Designing a minibinder against Treponema FlgN

The target is the flagellar protein FlgN from a Treponema species, or possibly one domain of it. The binding site lies mostly along its helices, where aromatic and aliphatic side chains alternate with polar and charged ones.

The target sequence is: MANDILNAKRLYDVVLAEIELMSQIIQMQKAVREATKNRDWESLQSTFYYINELSEGFLELEERRVAYFKDFGAKTGSELHQISQNLPFQFKNPITSVFTELKKKLLESKIENDAINEYISITQEFIQGVFDEVLPQRRNTLYSKTGTLIKNQPESIILSAVL

The starting binder, with 74 residues and two helices, is: MSRRRRLIKALISFAVYFFRLAEARRREEEEEEEDSDEEREEEKEEAEEDALIGEKLLKLIVNELFGPFYFSFL

A model of the two together, with the target as the first chain:
């Protein structure tokens, strides 16, 4: 009884901390998009370093949240309905509320992440287009000096070398 | 510091390095005091290649940072 109340309080507090961290991450994701757009690489670097710190903190909290969910009977640690019958009465509604808010924050973060990825993809297409118009002429010159006909797919080769 | 944290920190440093290298090459190409037209064209290509590498690293960083958050919930 007292142990269950204490563990429910700790679960509640962990989820609140996750919501706060995710709110900060969302603000930093907006700053990433702005720094990328402005080509402000110094701000981009510092913002990503900060997000990396927040991310490690969130994952640490997430491990604790999953452990508390399993203590209350969850199999996977993600299904609120699996723990609701085992929660003390006074914590059933509060924990449902903060877990729902956490899910909402995660969705907001995913929307921001998708916006960043969309911007990067548009920028890559633009650079690839300029690259294709300039590089086929340039690559033909370079490779024809060696006497070898070079296939006209240079962006794929160059990008593969990065990965 | 965890292995993941160190890896992501290194990826961030590499991405920024390539973006700055691309900017430095473009700045030298714009100033044109030392380069022939042929060398300027090659500097422009190298700058664009460096920028593309930076952008690919940036996309990898974004996916590695945030992917774990969304898997369990979304």
């Amino acid at each position: 009884m007292a142990n269950d109340i204490l563990n429910a309080k700790r679960l509640y507090d962990v989820v609140l901390a996750e919501i706060e961290l995710m709110s900060q991450i969302i603000q930093m994701q907006k700053a990433v998009r702005e720094a990328t757009k402005n080509r402000d690489w110094e701000s981009l670097q510092s913002t990503f370093y900060y997000i990396n710190e927040l991310s490690e903190g969130f994952l640490e909290l997430e491990e604790r949240r999953v452990a508390y969910f399993k203590d209350f009977g969850a199999k996977t640690g993600s299904e609120l309905h699996q723990i609701s019958q085992n929660l003390p009465f006074q914590f059933k509604n509060p924990i449902t509320s903060v877990f729902t808010e956490l899910k909402k924050k995660l969705l907001e973060s995913k929307i921001e992440n998708d916006a960043i990825n969309e911007y990067i993809s548009i920028t890559q297409e633009f650079i690839q287009g300029v690259f294709d118009e300039v590089l086929p002429q340039r690559r033909n010159t370079l490779y024809s000096k060696t006497g070898t006909l070079i296939k006209n797919q240079p962006e794929s080769i160059i990008l593969s070398a990065v990965l | 510091m965890s292995r993941r944290r160190r890896l992501i920190k290194a990826l961030i440093s590499f991405a920024v390095y390539f973006f700055r290298l691309a900017e430095a090459r473009r700045r030298e190409e714009e100033e044109e005091e030392e380069d022939s037209d042929e060398e300027r064209e090659e500097e422009k290509e190298e700058a664009e290649e460096d920028a593309l590498i930076g952008e690919k690293l940036l996309k990898l960083i974004v996916n590695e940072l945030f992917g774990p958050f969304y898997f369990s919930f979304l």

All the structures and binding effects here, however plausible, are computed predictions and have not been measured. Each variant is built on the best design so far, the current lead, and compared with it. Substitutions always refer to the binder.

Is the R5Q variant at least as good as the starting design? Yes, and it is predicted to surpass it. In the binder's first helix, Arg5 forms a salt bridge with target Glu53 and lies against target Glu56. Glutamine gives up the salt bridge, keeps the Glu56 contact and a backbone hydrogen bond to target Asn52, and settles against that asparagine. Elsewhere, binder Glu49 gains a salt bridge with target Arg138, and binder Phe73 reaches target Arg65. The shorter, neutral side chain may fit this polar patch better, though the distant gains could also contribute. R5Q is carried forward.

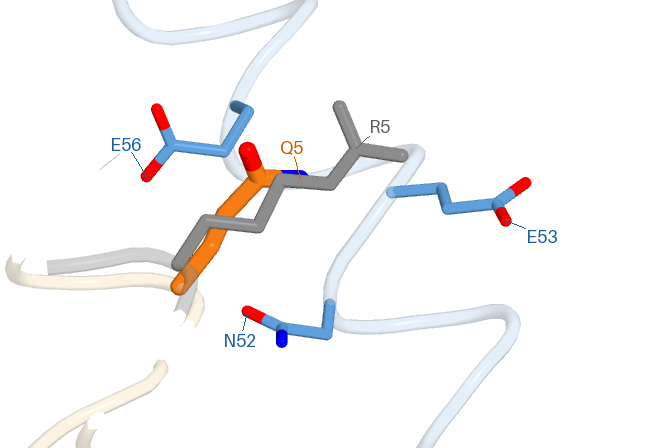
R5Q beside target Asn52, Glu53 and Glu56, with the old side chain in gray, the new one in orange and target residues in blue. Dashes in these pictures mark polar contacts in a single prediction; the discussion ignores those that don't recur across predictions.

Does combining I8G, L11I and E23K make a better binder? No, it is predicted to be far poorer, and the lead stands. In the lead's first helix, Ile8 rests on target Asn52, Leu11 meets target Val162, and Glu23 hydrogen-bonds to target Trp41. The variant cannot be placed reliably on the target. Glycine removes a side chain and tends to destabilize helices, while lysine cannot accept a hydrogen bond from tryptophan. Either could hurt, but the substitutions are not tested separately.

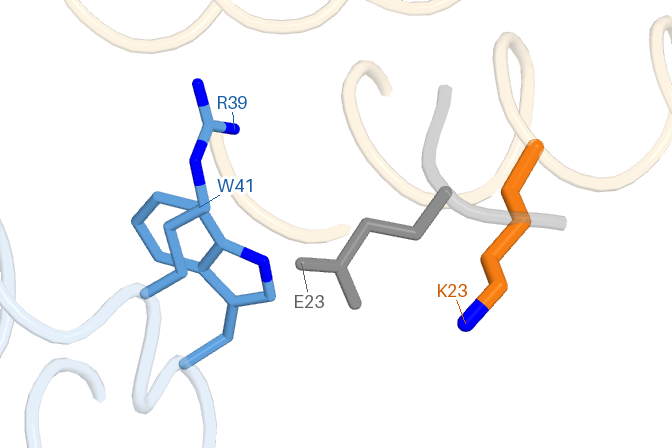
E23K near target Arg39 and Trp41, with the variant superimposed on the earlier design's pose.

Would passing over the F19Y, E49A and K59R variant mean missing a better binder? No, predicted binding declines, so it is set aside. Binder Tyr19 sits against target Trp41 as phenylalanine does. Ala49 loses the glutamate's salt bridge to target Arg138 and its contact with target Phe131. Binder Lys59 lies along target Ile120 and hydrogen-bonds to target Ser121, whereas arginine only grazes them. Binder Glu45 also loses its hold on Arg138. A looser second helix is a likely explanation, with no single substitution clearly responsible.

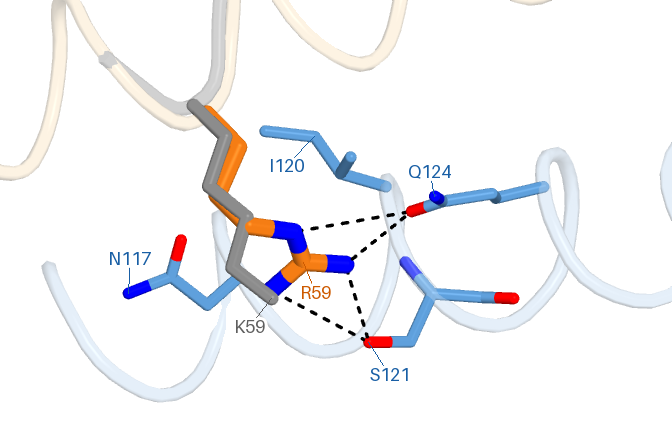
K59R among target Asn117, Ile120, Ser121 and Gln124.

Do Q5L, S13A and E41M together favor binding or disfavor it? They strongly disfavor it in the prediction, and none is kept. Binder Leu5 preserves the glutamine's contacts and adds target Glu53, but Ala13 lacks the hydroxyl that bonds to target Tyr49. Binder Glu41 only brushes target Val134, and methionine finds no lasting partner. The binder also shifts, separating its Glu49 from target Phe131 and Arg138. The lost hydrogen bond and the shift may both matter.

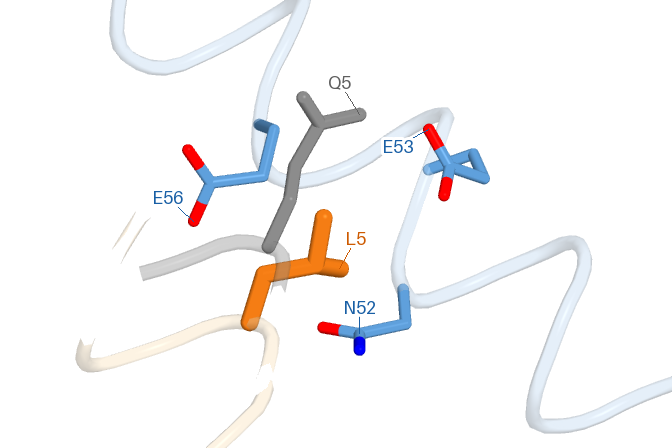
Q5L beside target Asn52, Glu53 and Glu56.

Is the V62Q variant a weaker or stronger partner for the target? Stronger, according to the prediction. Val62, in the binder's second helix, contacts target Phe48. Glutamine keeps that contact, extends to target Asn113 and Ile116, and hydrogen-bonds to target Asn117. Its length and amide tip seem to suit this boundary between hydrophobic and polar surface, even though hydrogen bonds from binder Glu55 to target Gln124 and from binder Tyr70 to target Gln29 are lost. Tyr70 gains one to the backbone of target Lys110. V62Q joins the lead.

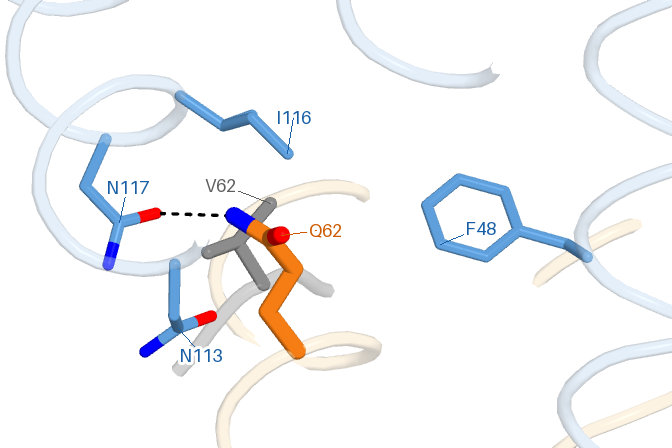
V62Q with target Phe48, Asn113, Ile116 and Asn117.

Does E55Y clear the bar set by the current lead? No, it is predicted to fall far short and is discarded. Glu55, in the binder's second helix, lies against target Ile120 and Gln124. With tyrosine there, no dependable binding arrangement emerges. The ring may be too bulky, or the negative charge may matter, but the contacts do not settle it.

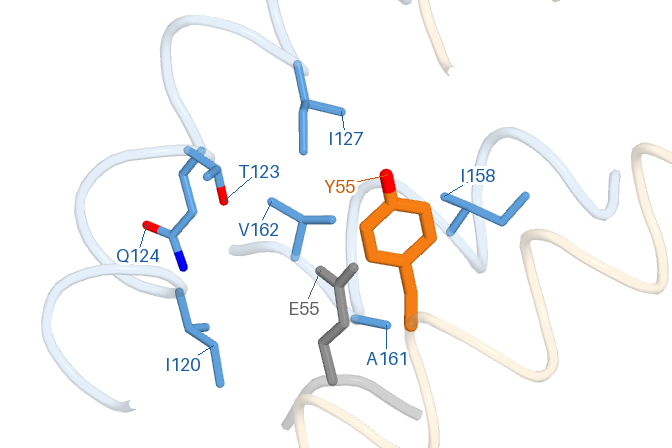
E55Y with nearby target residues, including Ile120, Thr123, Gln124 and Ile127.

Is the K56I version a better binder than the current lead? No, it is computed to be much poorer, so lysine stays. Binder Lys56, also in the second helix, makes only glancing contact with target Gln124, yet the isoleucine variant has no convincing position on the target. So small a contact does not explain so large a decline.

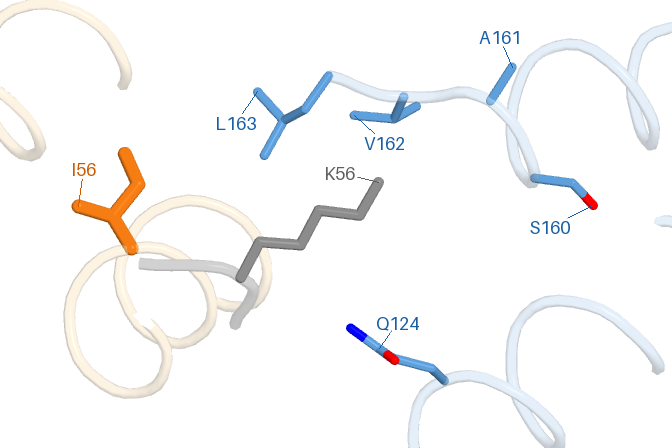
K56I overlaid on the earlier design's pose, near target Gln124 and Ser160 through Leu163.

Would leaving out K56D mean overlooking an improvement? No, predicted binding drops steeply, and the lead is unchanged. The same light contact with target Gln124 again gives way to an uncertain placement. Since a hydrophobic and an acidic replacement both fare badly, binder Lys56 may contribute through its positive charge, or by supporting the helix better than either does.

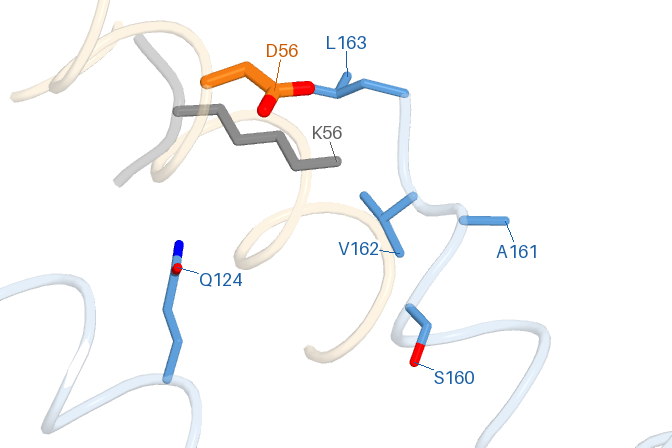
K56D overlaid on the earlier design's pose, near target Gln124 and Ser160 through Leu163.

Do V16A, R20E and E41I help binding or hinder it? They are predicted to hinder it greatly and are not carried forward. In the lead, binder Val16 touches target Gln45, Arg20 rests against target Trp41, and Glu41 skims target Leu135. The variant's contacts cannot be assigned with confidence. Shrinking one side chain and reversing the charge of another a turn away could undermine the first helix's grip, although E41I cannot be excluded.

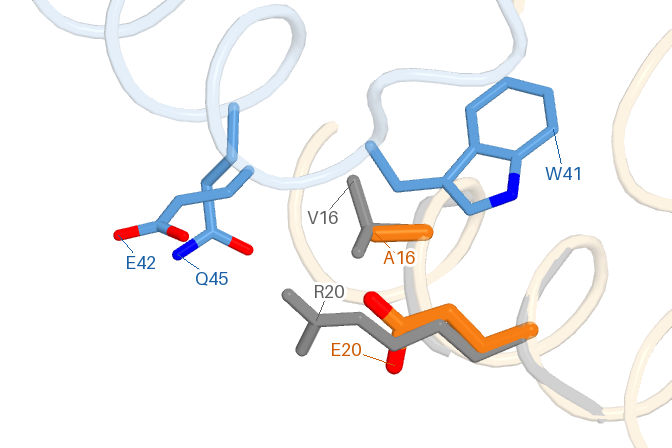
R20E and V16A near target Trp41, Glu42 and Gln45, with the variant superimposed on the earlier design's pose.

Does R26A make a weaker or stronger partner? Apparently neither, as predicted binding is about the same. Arg26, in the binder's first helix, sits close to the similarly charged target Arg39. Alanine removes that pairing and makes no regular contact of its own, while binder Lys59 loses its hydrogen bond to target Ser121. The effects may cancel, or both may be small. The lead keeps Arg26.

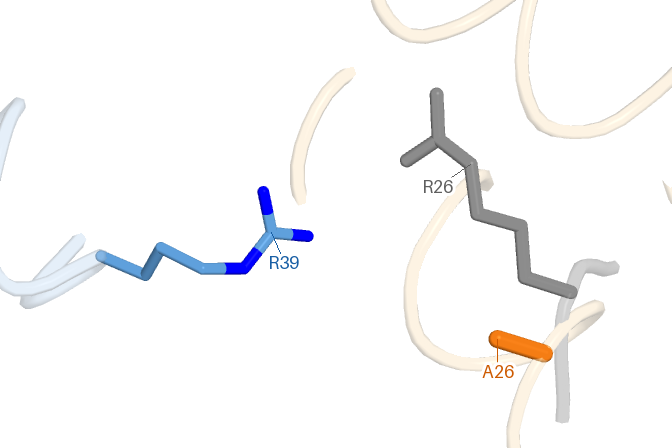
R26A beside target Arg39.

Is the variant with R20K and E38G at least as good as the current lead? Yes, it is predicted to match the lead, though it does not replace it. Binder Lys20 leans on target Trp41 as arginine does, suggesting that either long, positive side chain serves. Position 38, in the binder's second helix, has no persistent target contact as glutamate or glycine.

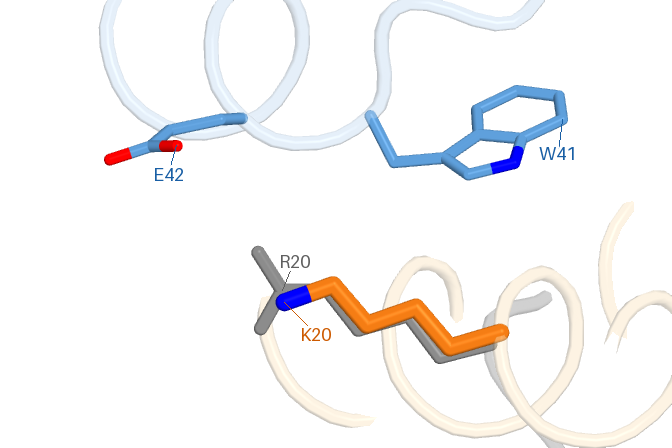
R20K beside target Trp41 and Glu42.

Do V16I, E23K and E55Q add up to a better binder? No, the prediction is a far poorer one, and the lead holds. Binder Ile16 keeps target Gln45 and adds target Trp41, but Lys23 loses the glutamate's hydrogen bond to that tryptophan, and binder Arg20 loses contact with it too. Binder Gln55 trades target Ile120 for Thr123 and gains a backbone hydrogen bond to target Gln124, while binder Gln5 parts from target Asn52. Disruption around Trp41 is a plausible cause, but no substitution is isolated.

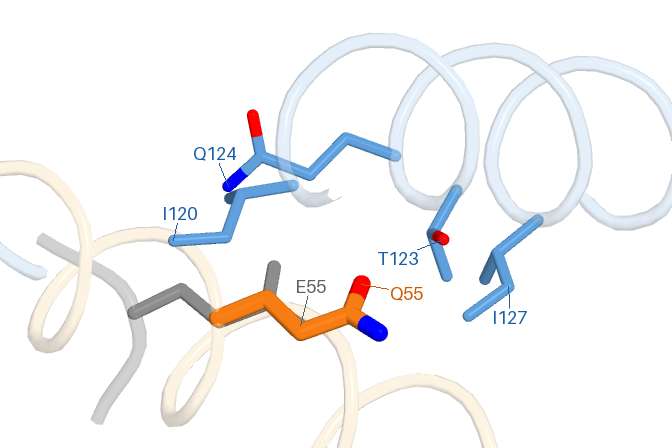
E55Q with target Ile120, Thr123, Gln124 and Ile127.

Would skipping the pair E55Q and Y70K cost us a better binder? No, binding is expected to fall sharply, so the pair is dropped. Tyr70, late in the binder's second helix, nestles against target Ser109, Lys110 and Asn113, hydrogen-bonding to the first two. Lysine sustains none of this, and binder Gln55 retains only faint contact with target Ile120 and Gln124. The binder moves, and its Arg4 and Gln5 lose hydrogen bonds. Tyr70 looks like an anchor, though E55Q may share the blame.

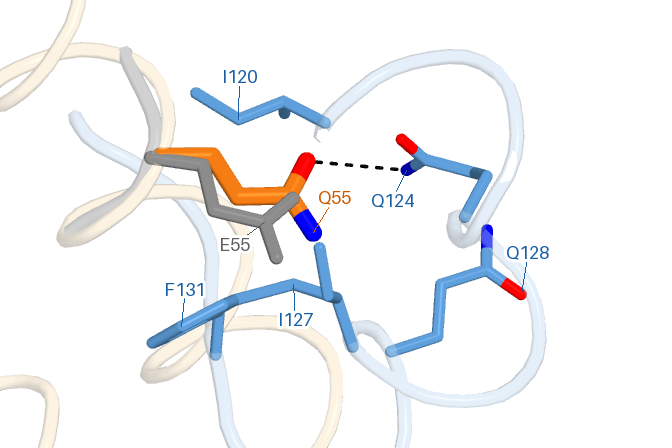
E55Q near target Ile120, Gln124, Ile127, Gln128 and Phe131, with the old binder superimposed on the new pose.

Do S2T and F69I favor binding or disfavor it? They favor it in the prediction, and both enter the lead. Ser2, in the binder's opening loop, hydrogen-bonds to target Glu56, which threonine hardly reaches. In the second helix, Ile69 keeps the phenylalanine's contacts with target Ser55, Phe58 and Leu59 but gives up Met22 and Ile25. Meanwhile, binder Pro68 meets target Leu59, and binder Tyr70 regains its hydrogen bond to target Gln29. The smaller side chain may let its neighbors settle better, but neither substitution can take sole credit.

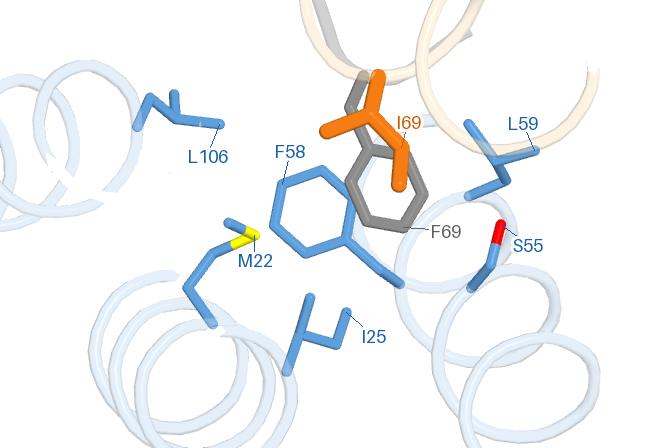
F69I among target Met22, Ile25, Ser55, Phe58, Leu59 and Leu106.

Is the variant with E45L, E48L and F73W a weaker or stronger partner? Stronger, as modelled, and it becomes the current lead. Before the change, Glu45 and Glu48 in the binder's second helix have no stable target contacts. Leu45 now meets target Phe131, Val134 and Arg138, and Leu48 meets target Ile127, Val130 and Phe131. Binder Trp73 keeps the phenylalanine's place among target Glu62, Phe99, Leu102, Lys103 and Leu106, adding contact with target Arg65 and a hydrogen bond to Glu62. Covering hydrophobic surface and supplying a ring that can donate a hydrogen bond could both help, in unknown shares.

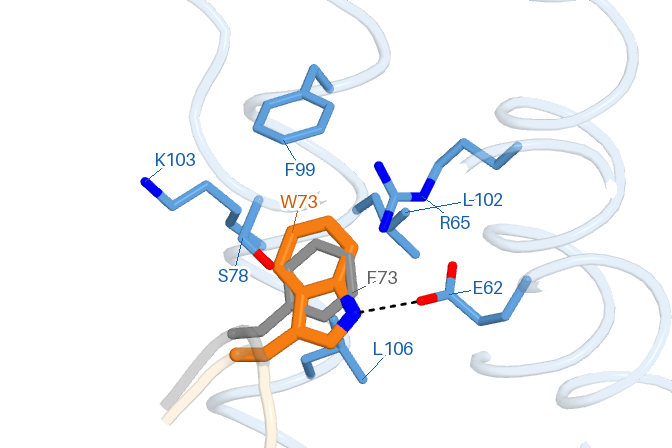
F73W with surrounding target residues, including Glu62, Arg65, Phe99, Leu102, Lys103 and Leu106.

Does A51D measure up to the current lead? Yes, the two are predicted to be on par, and the lead stays. Ala51, in the binder's second helix, just grazes target Ile127, while aspartate forms a salt bridge with target Arg39. The new attraction may be offset by aspartate's weaker preference for helices or by the cost of shedding water.

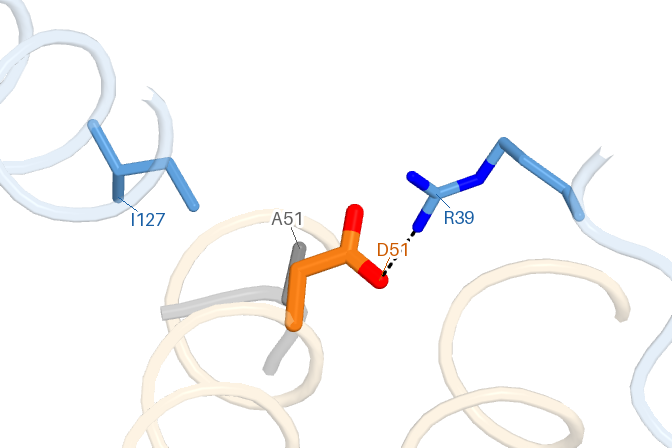
A51D with target Arg39 and Ile127.

The best design overall carries S2T, R5Q, E45L, E48L, V62Q, F69I and F73W. It is predicted to bind far better than the starting design, and its interface is modelled with confidence.

Its sequence is: MTRRQRLIKALISFAVYFFRLAEARRREEEEEEEDSDEEREEEKLEALEDALIGEKLLKLIQNELFGPIYFSWL

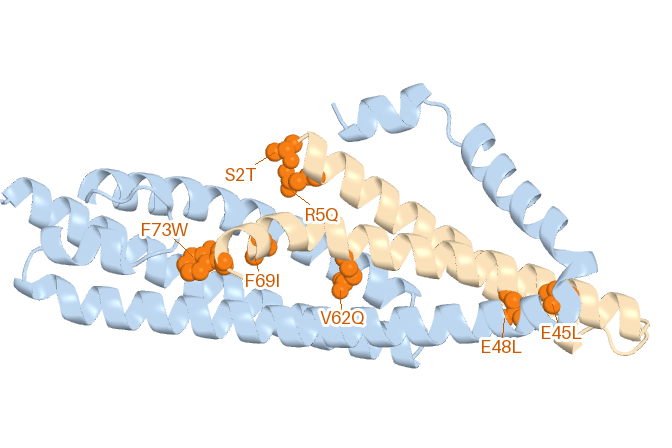
The final complex, with the target in pale blue, the binder in pale orange and side chains that differ from the start as orange spheres.

For this target, the predictions favor a second helix that follows the changing chemistry of the surface. That means leucines at binder positions 45 and 48 around target Phe131, and glutamine at 62 to hydrogen-bond with target Asn113 and Asn117. Hydrophobic binder residues Ile12, Leu58, Ile61 and Leu65 surround target Phe48, although none is varied here. Near the binder's end, the favored combination is isoleucine at 69, tyrosine at 70 against target Ser109, and tryptophan at 73 reaching target Glu62. In the first helix, it is glutamine at 5 and isoleucine at 8 by target Asn52, serine at 13 by target Tyr49, and arginine or lysine at 20 with glutamate at 23 by target Trp41.

The predictions argue against tyrosine in place of binder Glu55, and against isoleucine or aspartate in place of Lys56. Less directly, because the evidence comes from combined substitutions, they also discourage glycine at 8, lysine at 23 or 70, glutamine at 55, and removing binder Glu49's salt bridge to target Arg138. Adjusting the charges near target Arg39 brings no predicted gain.